Fitting a minibinder to a Sulfurovum beta-lactamase

The surface that the binder covers on this beta-lactamase, from an unclassified Sulfurovum, is mostly helical and rich in acidic side chains, with a cluster of tyrosines among them. The binder is a miniprotein of 75 residues. All structures and binding outcomes here are computational estimates, and none has been measured.

Target sequence: MKKILLASILVLSMSSFTHAESDEFDDDLGEELTEREIVQDYIDDCNNHGDYYGCFSVAMKYEKGEVLEKDISKAIEYYEKACKLGSEEGCKMAEKLKVK

Starting binder: PEKLRRKLKSALKDAEIMSSTGFRESLEYYSRKMREAGAEEVYRIFEDALYDLATGIKPFETVRREFIERLRRVL

Predicted starting complex, target first:
């Protein structure tokens, strides 16, 4: 599957299912790689374009551990960045997580 | 084209969980992305929701529900 190609180096070195029947893992992996590209766009928007919704979106990924490993400290950091860039919702979420 | 569809699915997931303030911020972001991509039909879906929020005539929950239904039909 073309979805494996982005991670193929690691998969091949792990003596993975490079056999003909690798589709089952590859469907989930391919969807994950596409989601990583979207998260990378959020990161770029946040860091390079001053777009607070990019920062807010990255914070949500860290808070929930979706695509990114769950990290509440990083989530707070990115919600605060969103807040400083003008996100009212980012300000609210940063305060919410600090109280917990 | 696949990335754009995934972005719209992300917008849909955001709309399902956001407060009214977060929903507006999400719509503004994705509206810009759809305009940049030249996705005119989808762009209008976002702009219509933003207009409805700005007028304040419809309850937030109604605007959100209509947006979600409309967006799902083009995915």
């Amino acid at each position: 599957m073309k979805k494996i190609l982005l991670a193929s180096i690691l998969v091949l070195s792990m003596s993975s299912f490079t056999h003909a029947e690798s589709d089952e893992f590859d469907d989930d992996l391919g969807e994950e790689l596409t989601e990583r590209e979207i998260v990378q766009d959020y990161i770029d928007d946040c860091n390079n374009h001053g777009d607070y919704y990019g920062c807010f979106s990255v914070a949500m990924k860290y808070e929930k551990g979706e695509v990114l490993e769950k990290d509440i400290s990083k989530a707070i950091e990115y919600y605060e960045k969103a807040c400083k860039l003008g996100s009212e919702e980012g300000c609210k979420m940063a305060e919410k997580l600090k109280v917990k | 084209p696949e990335k754009l569809r995934r972005k719209l699915k992300s917008a849909l997931k955001d709309a399902e969980i956001m407060s009214s303030t977060g929903f507006r911020e999400s719509l503004e972001y994705y509206s810009r992305k759809m305009r940049e991509a030249g996705a005119e039909e989808v762009y209008r879906i976002f702009e219509d929701a933003l207009y409805d929020l700005a007028t304040g005539i419809k309850p937030f929950e109604t605007v959100r529900r209509e947006f979600i239904e409309r967006l799902r039909r083009v995915l």

On the binder's first helix, Lys3 and Lys7 form salt bridges with target Asp41, Arg6 pairs with target Glu31, and Asp14 hydrogen bonds to target Tyr53. The following loop brings Met18 and Ser19 to the interface, and the second helix lays Glu25, Ser26, Tyr29 and Tyr30 against the target's tyrosines. Each trial mutates the working design, meaning the best binder so far, and is judged against it. Residues belong to the binder unless marked as the target's.

In trial 1, Tyr30Phe is computed to be strongly negative for binding relative to the starting design. The ring still rests on target Tyr53, but without its hydroxyl it cannot hydrogen bond to target Tyr42. The binder shifts, and Asp14 loses its bond to target Tyr53, suggesting that the hydroxyl helps position more than its own side chain.

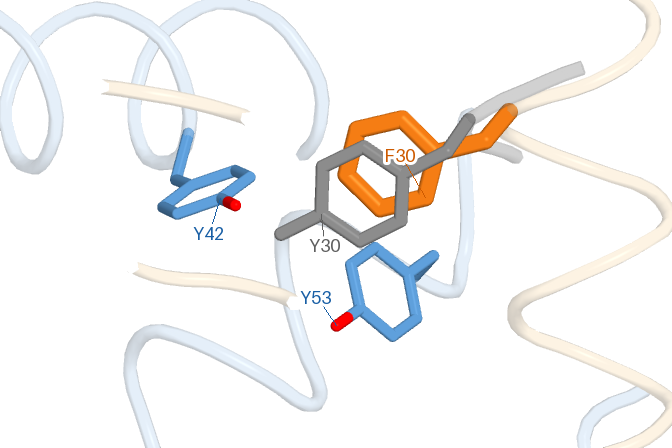
Tyr30Phe beside target Tyr42 and Tyr53, with the old side chain gray, the new one orange and target residues blue. Throughout, dashed lines are the polar contacts of just the one model drawn; the description keeps to bonds found in a majority of the models.

In trial 2, Glu2Arg produces tighter predicted binding than the working design. The glutamate has no stable contact, while the arginine grazes target Asp27, Gly30, Glu31 and Thr34, and neighboring Lys3 settles against target Thr34 and Ile38. A positive charge probably suits this acidic helix better than a negative one. The mutation is kept.

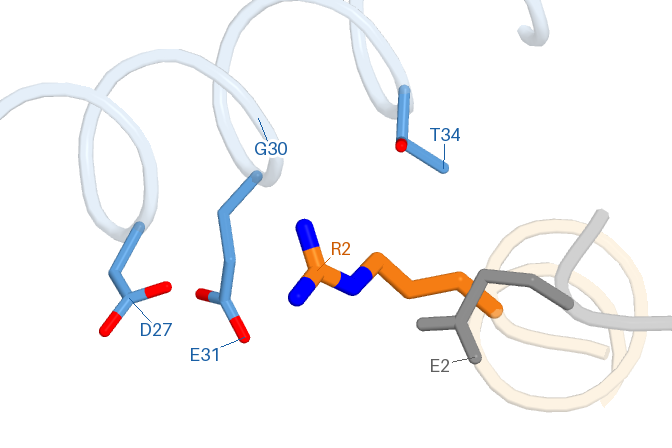
Glu2Arg with target Asp27, Gly30, Glu31 and Thr34.

With Glu25Arg in place in trial 3, modelled binding is far weaker. The glutamate lies against target Tyr52 and Tyr53 and hydrogen bonds to target Ser87 and the backbone of target Glu88. The variant cannot be placed reliably, plausibly because arginine, a hydrogen bond donor, cannot stand in for an acceptor.

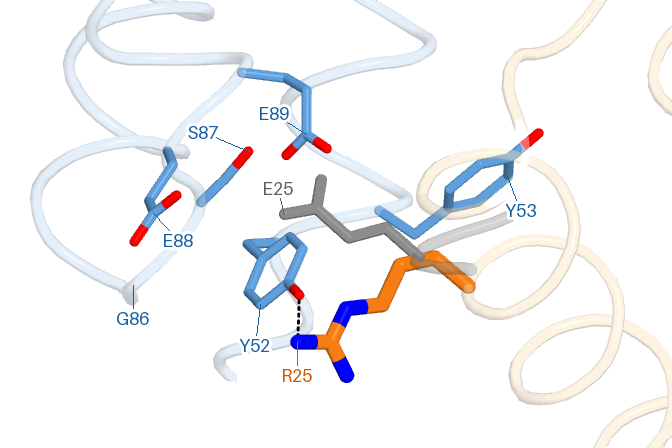
Glu25Arg with target Tyr52, Tyr53, Ser87 and Glu88.

Trial 4, Tyr30Phe + Ser31Ala, is computed to be strongly negative for binding. The hydrogen bond to target Tyr42 disappears again, and Lys3 loses its new packing. Position 31 makes no lasting contact as either residue, so the missing tyrosine hydroxyl is the likelier cause.

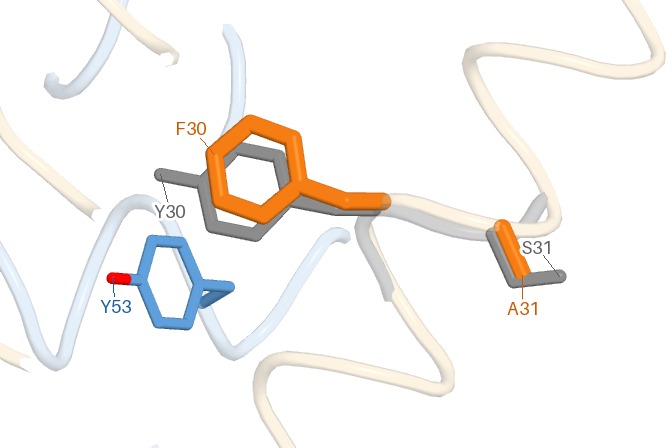
Tyr30Phe + Ser31Ala near target Tyr53, with the old binder laid onto the new pose.

In trial 5, Ser19Asn + Tyr29Val produces much looser predicted binding, with no dependable pose. Ser19 ordinarily hydrogen bonds to target Glu89, while Tyr29 nestles among target Tyr42, Asp45, Asp51 and Tyr53. Valine seems too short to fill that site, although either mutation could be responsible.

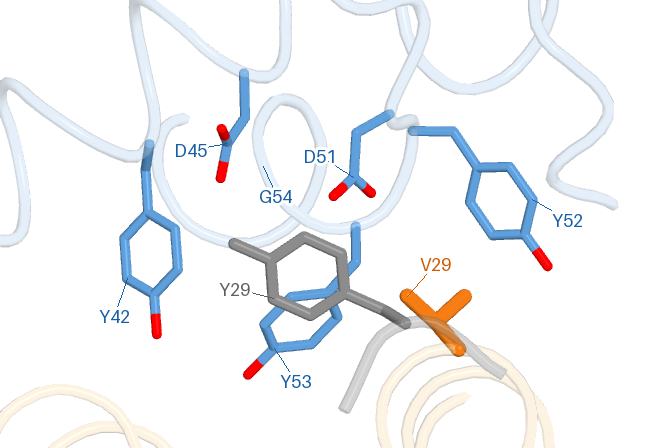
Tyr29Val among target Tyr42, Asp45, Asp51 and Tyr53.

With Tyr30Phe tried alone again in trial 6, now on the design carrying Arg2, binding is expected to be far weaker. As before, the bond to target Tyr42 goes, along with that between Asp14 and target Tyr53.

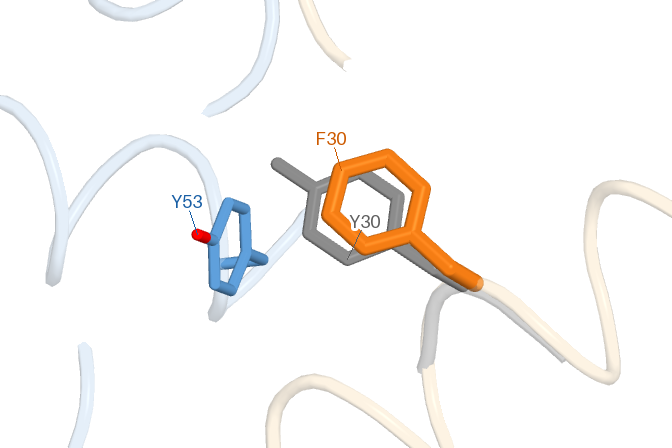
Tyr30Phe near target Tyr53, with the old binder laid onto the new pose.

In trial 7, Arg6Leu is computed to be positive for binding. The arginine forms salt bridges with target Glu31 and Glu35, whereas leucine simply leans on target Glu31 and Thr34. Arg2 meanwhile gains a hydrogen bond to the backbone of target Gly30. Exposed salt bridges often contribute little, and a shorter side chain may let the helix sit better. Leu6 joins the working design.

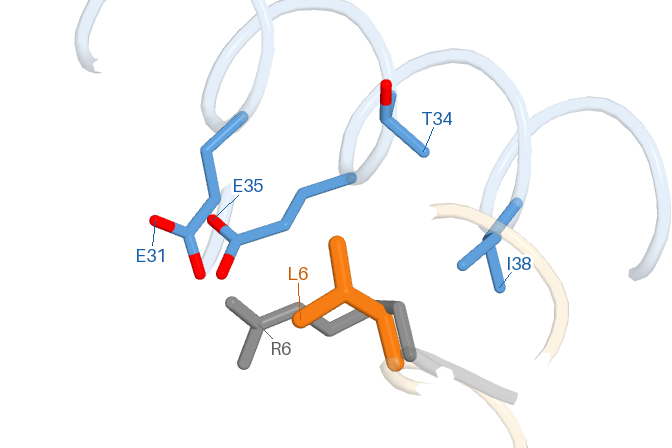
Arg6Leu with target Glu31, Thr34, Glu35 and Ile38.

In trial 8, Glu25Gln + Ser26Asp produces much looser modelled binding, and the binder's placement becomes uncertain. The pair removes the charge facing target Ser87 and Glu88 and puts a carboxylate where serine hydrogen bonds to target Tyr53. Their effects cannot be separated.

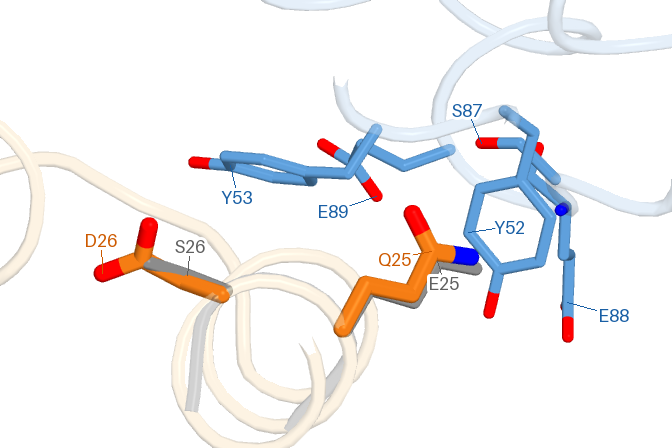
Glu25Gln + Ser26Asp laid onto the earlier pose, near target Tyr52, Tyr53, Ser87 and Glu88.

With Lys7Tyr + Glu25Tyr in place in trial 9, predicted binding is far weaker. Tyr7 stays against target Ile38 and trades the salt bridge with target Asp41 for a hydrogen bond. Tyr25 bonds to target Tyr52 but abandons target Ser87 and Glu88, and Met18 comes away from target Tyr53, Phe56 and Met60. The losses point toward position 25 without isolating it.

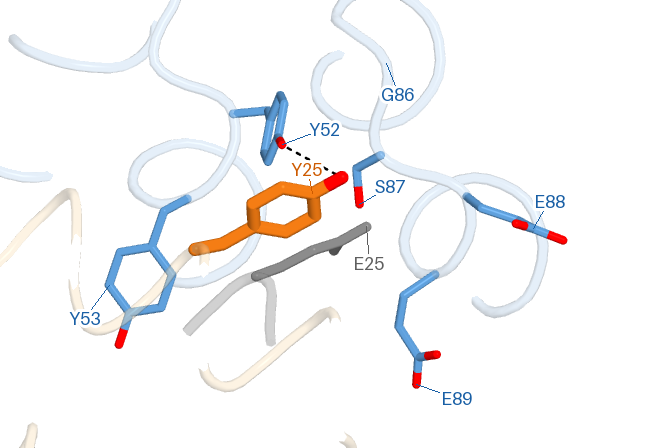
Glu25Tyr with target Tyr52, Tyr53, Ser87 and Glu88.

Trial 10, Leu6Met + Tyr29Leu, is computed to be strongly negative for binding and yields no trustworthy pose. Leucine offers neither the broad ring of Tyr29 nor its hydrogen bond to target Asp45. This echoes the valine variant, though a second mutation again clouds the cause.

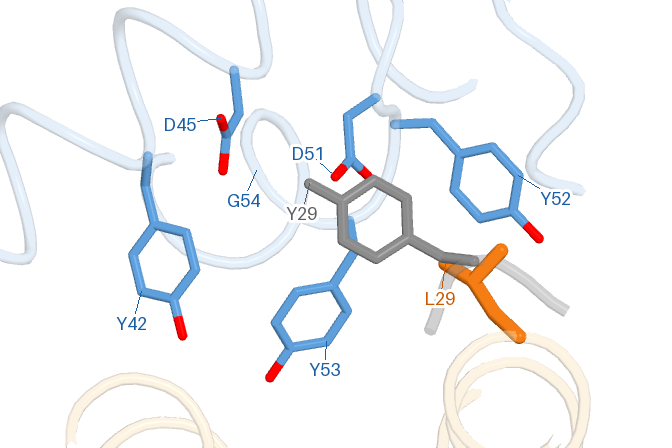
Tyr29Leu among target Tyr42, Asp45, Asp51 and Tyr53.

In trial 11, Leu6Asn produces roughly equivalent predicted binding, so leucine stays. Asparagine keeps the contact with target Thr34 and hydrogen bonds to target Glu31 and Glu35. Since polar and nonpolar residues fare alike, the earlier gain may owe more to removing arginine than to adding hydrophobic surface.

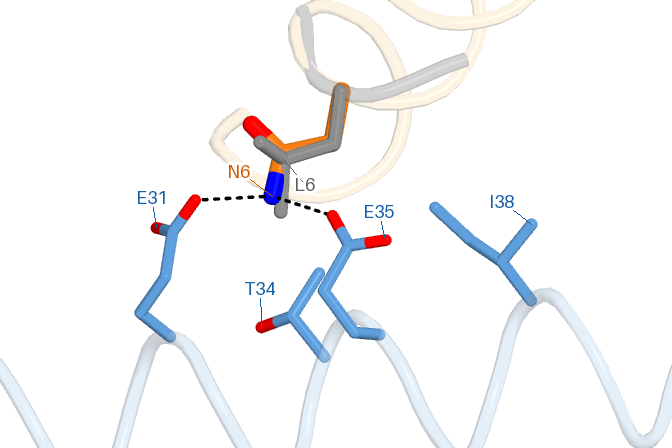
Leu6Asn with target Glu31, Thr34, Glu35 and Ile38.

With Ser20Glu in place in trial 12, modelled binding is weaker. Neither side chain steadily touches the target, so contacts do not explain the result. Longer-range repulsion from the acidic surface is one possibility.

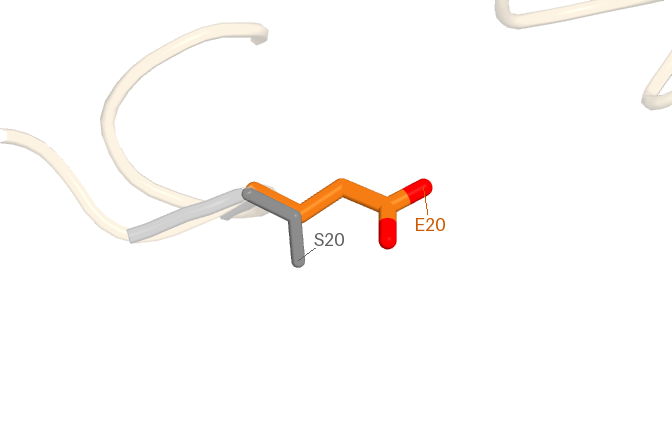
Ser20Glu, with no target residue near enough to draw.

In trial 13, Lys3Asn is computed to be strongly negative for binding. Asparagine still meets target Thr34 and Ile38 but forfeits the lysine's salt bridges to target Glu37 and Asp41. Arg2 also loses a salt bridge to target Asp27. The charge at position 3 appears to anchor this end of the helix.

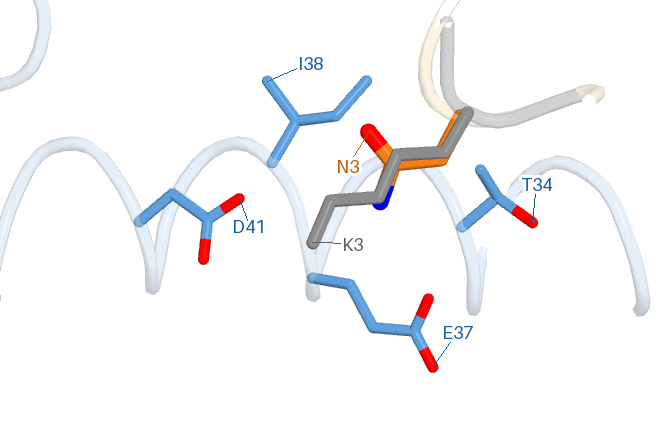
Lys3Asn near target Thr34, Glu37, Ile38 and Asp41, with the old binder laid onto the new pose.

In trial 14, Arg2Glu + Ser10Ala produces much looser predicted binding. Position 10 only brushes target Tyr42 either way. Position 2 gives up its bonds to target Asp27 and Gly30 and brings a negative charge near target Glu31, while Lys3 parts from target Glu37. The charge reversal is the likelier cause.

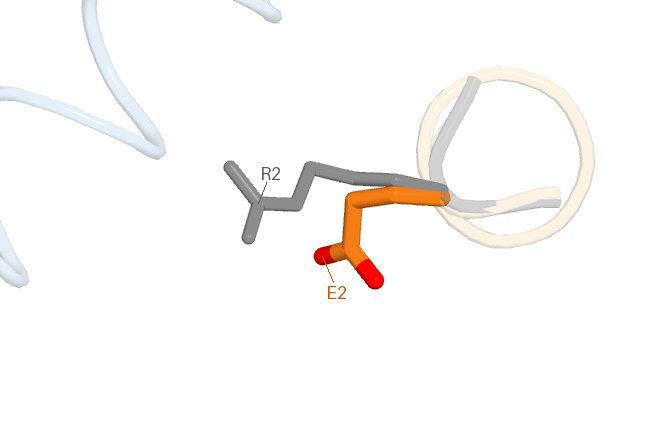
Arg2Glu, with the old binder laid onto the new pose and no target residue near enough to draw.

With Arg2Glu + Leu6Lys in place in trial 15, binding is expected to be far weaker. Lys6 forms salt bridges with target Glu31 and Glu35, but Glu2 again sits near target Glu31, and Lys3 loses its bridge to target Glu37. A positive charge at position 6 apparently cannot make up for the reversal at position 2.

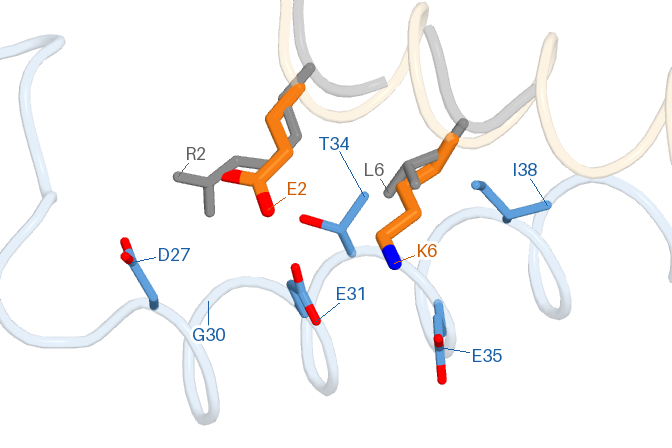
Arg2Glu + Leu6Lys with target Asp27, Gly30, Glu31 and Glu35.

Trial 16, Lys7Val + Leu8Ile, is computed to be positive for binding. Valine keeps the contact with target Ile38 and drops the salt bridge to target Asp41, which Lys3 still engages. Position 8 has no steady contact before or after, and Tyr29 regains packing against target Asp45. A compact nonpolar group may suit the target's isoleucine, but neither mutation is tested alone. Both are carried forward.

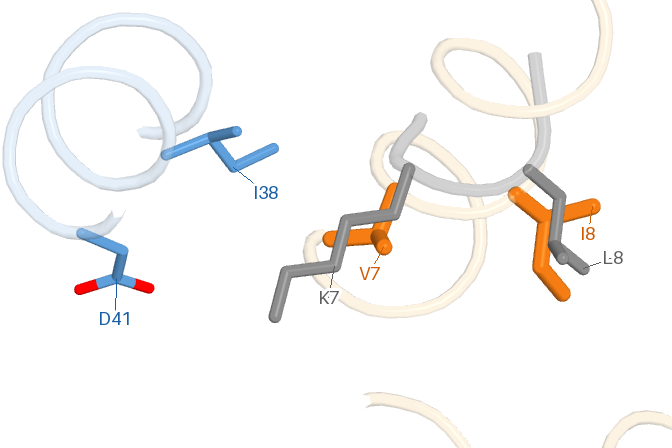
Lys7Val + Leu8Ile with target Ile38 and Asp41.

In trial 17, Met18Gly + Tyr29Phe produces much looser modelled binding. Glycine has no side chain to cover target Tyr53, Phe56 and Met60, and Phe29 stays in its site without the hydrogen bond to target Asp45. Links from Lys13 to target Glu66 and from Ser19 to target Glu89 also break. Either mutation could account for the decline.

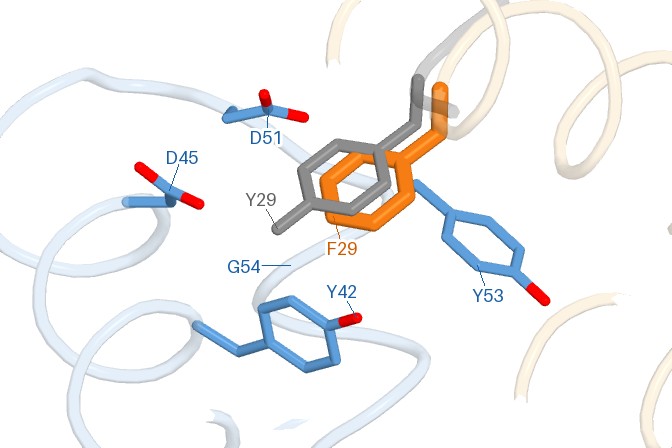
Tyr29Phe among target Tyr42, Asp45, Asp51 and Tyr53.

With Ser26Ile in place in trial 18, predicted binding is weaker. Isoleucine touches target Tyr53 but cannot hydrogen bond to it as serine does, and Met18 slips off target Met60. A small hydroxyl group seems to serve better here than nonpolar bulk.

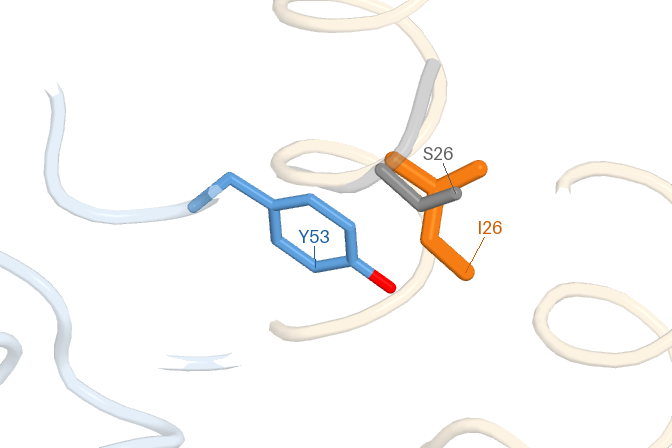
Ser26Ile beside target Tyr53.

The best design overall comes from trial 16 and carries Glu2Arg + Arg6Leu + Lys7Val + Leu8Ile. It is predicted to bind far better than the starting binder, with a confidently modelled interface.

Final binder: PRKLRLVIKSALKDAEIMSSTGFRESLEYYSRKMREAGAEEVYRIFEDALYDLATGIKPFETVRREFIERLRRVL

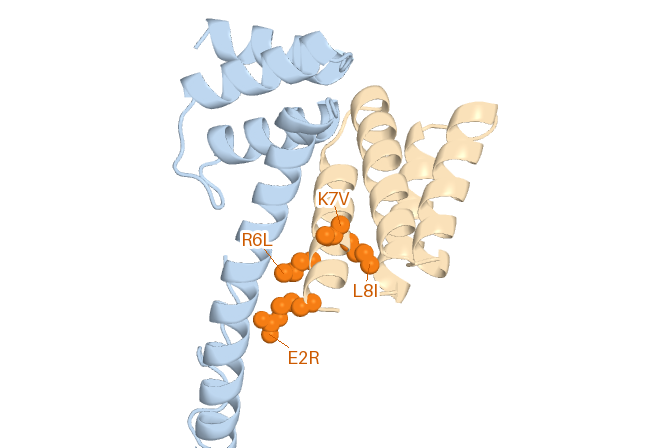
The final complex, with the target pale blue, the binder pale orange and side chains that differ from the start as orange spheres.

Along the target's acidic helix, the predictions favor positive side chains at binder positions 2 and 3, leucine or asparagine over arginine at 6, and valine at 7 together with isoleucine at 8. Around the target's tyrosines, they favor side chains that both pack and hydrogen bond: Glu25, Ser26, Tyr30 and, on the evidence of paired mutations only, Tyr29. Met18 covers the nonpolar patch at target Phe56 and Met60, while Lys13, Asp14, Ser19, Arg32 and Lys33 supply polar contacts whose individual worth is untested. The predictions argue against glutamate at positions 2 or 20, removing the charge at 3, replacing Glu25, and stripping hydroxyls from the side chains that meet the target's tyrosines.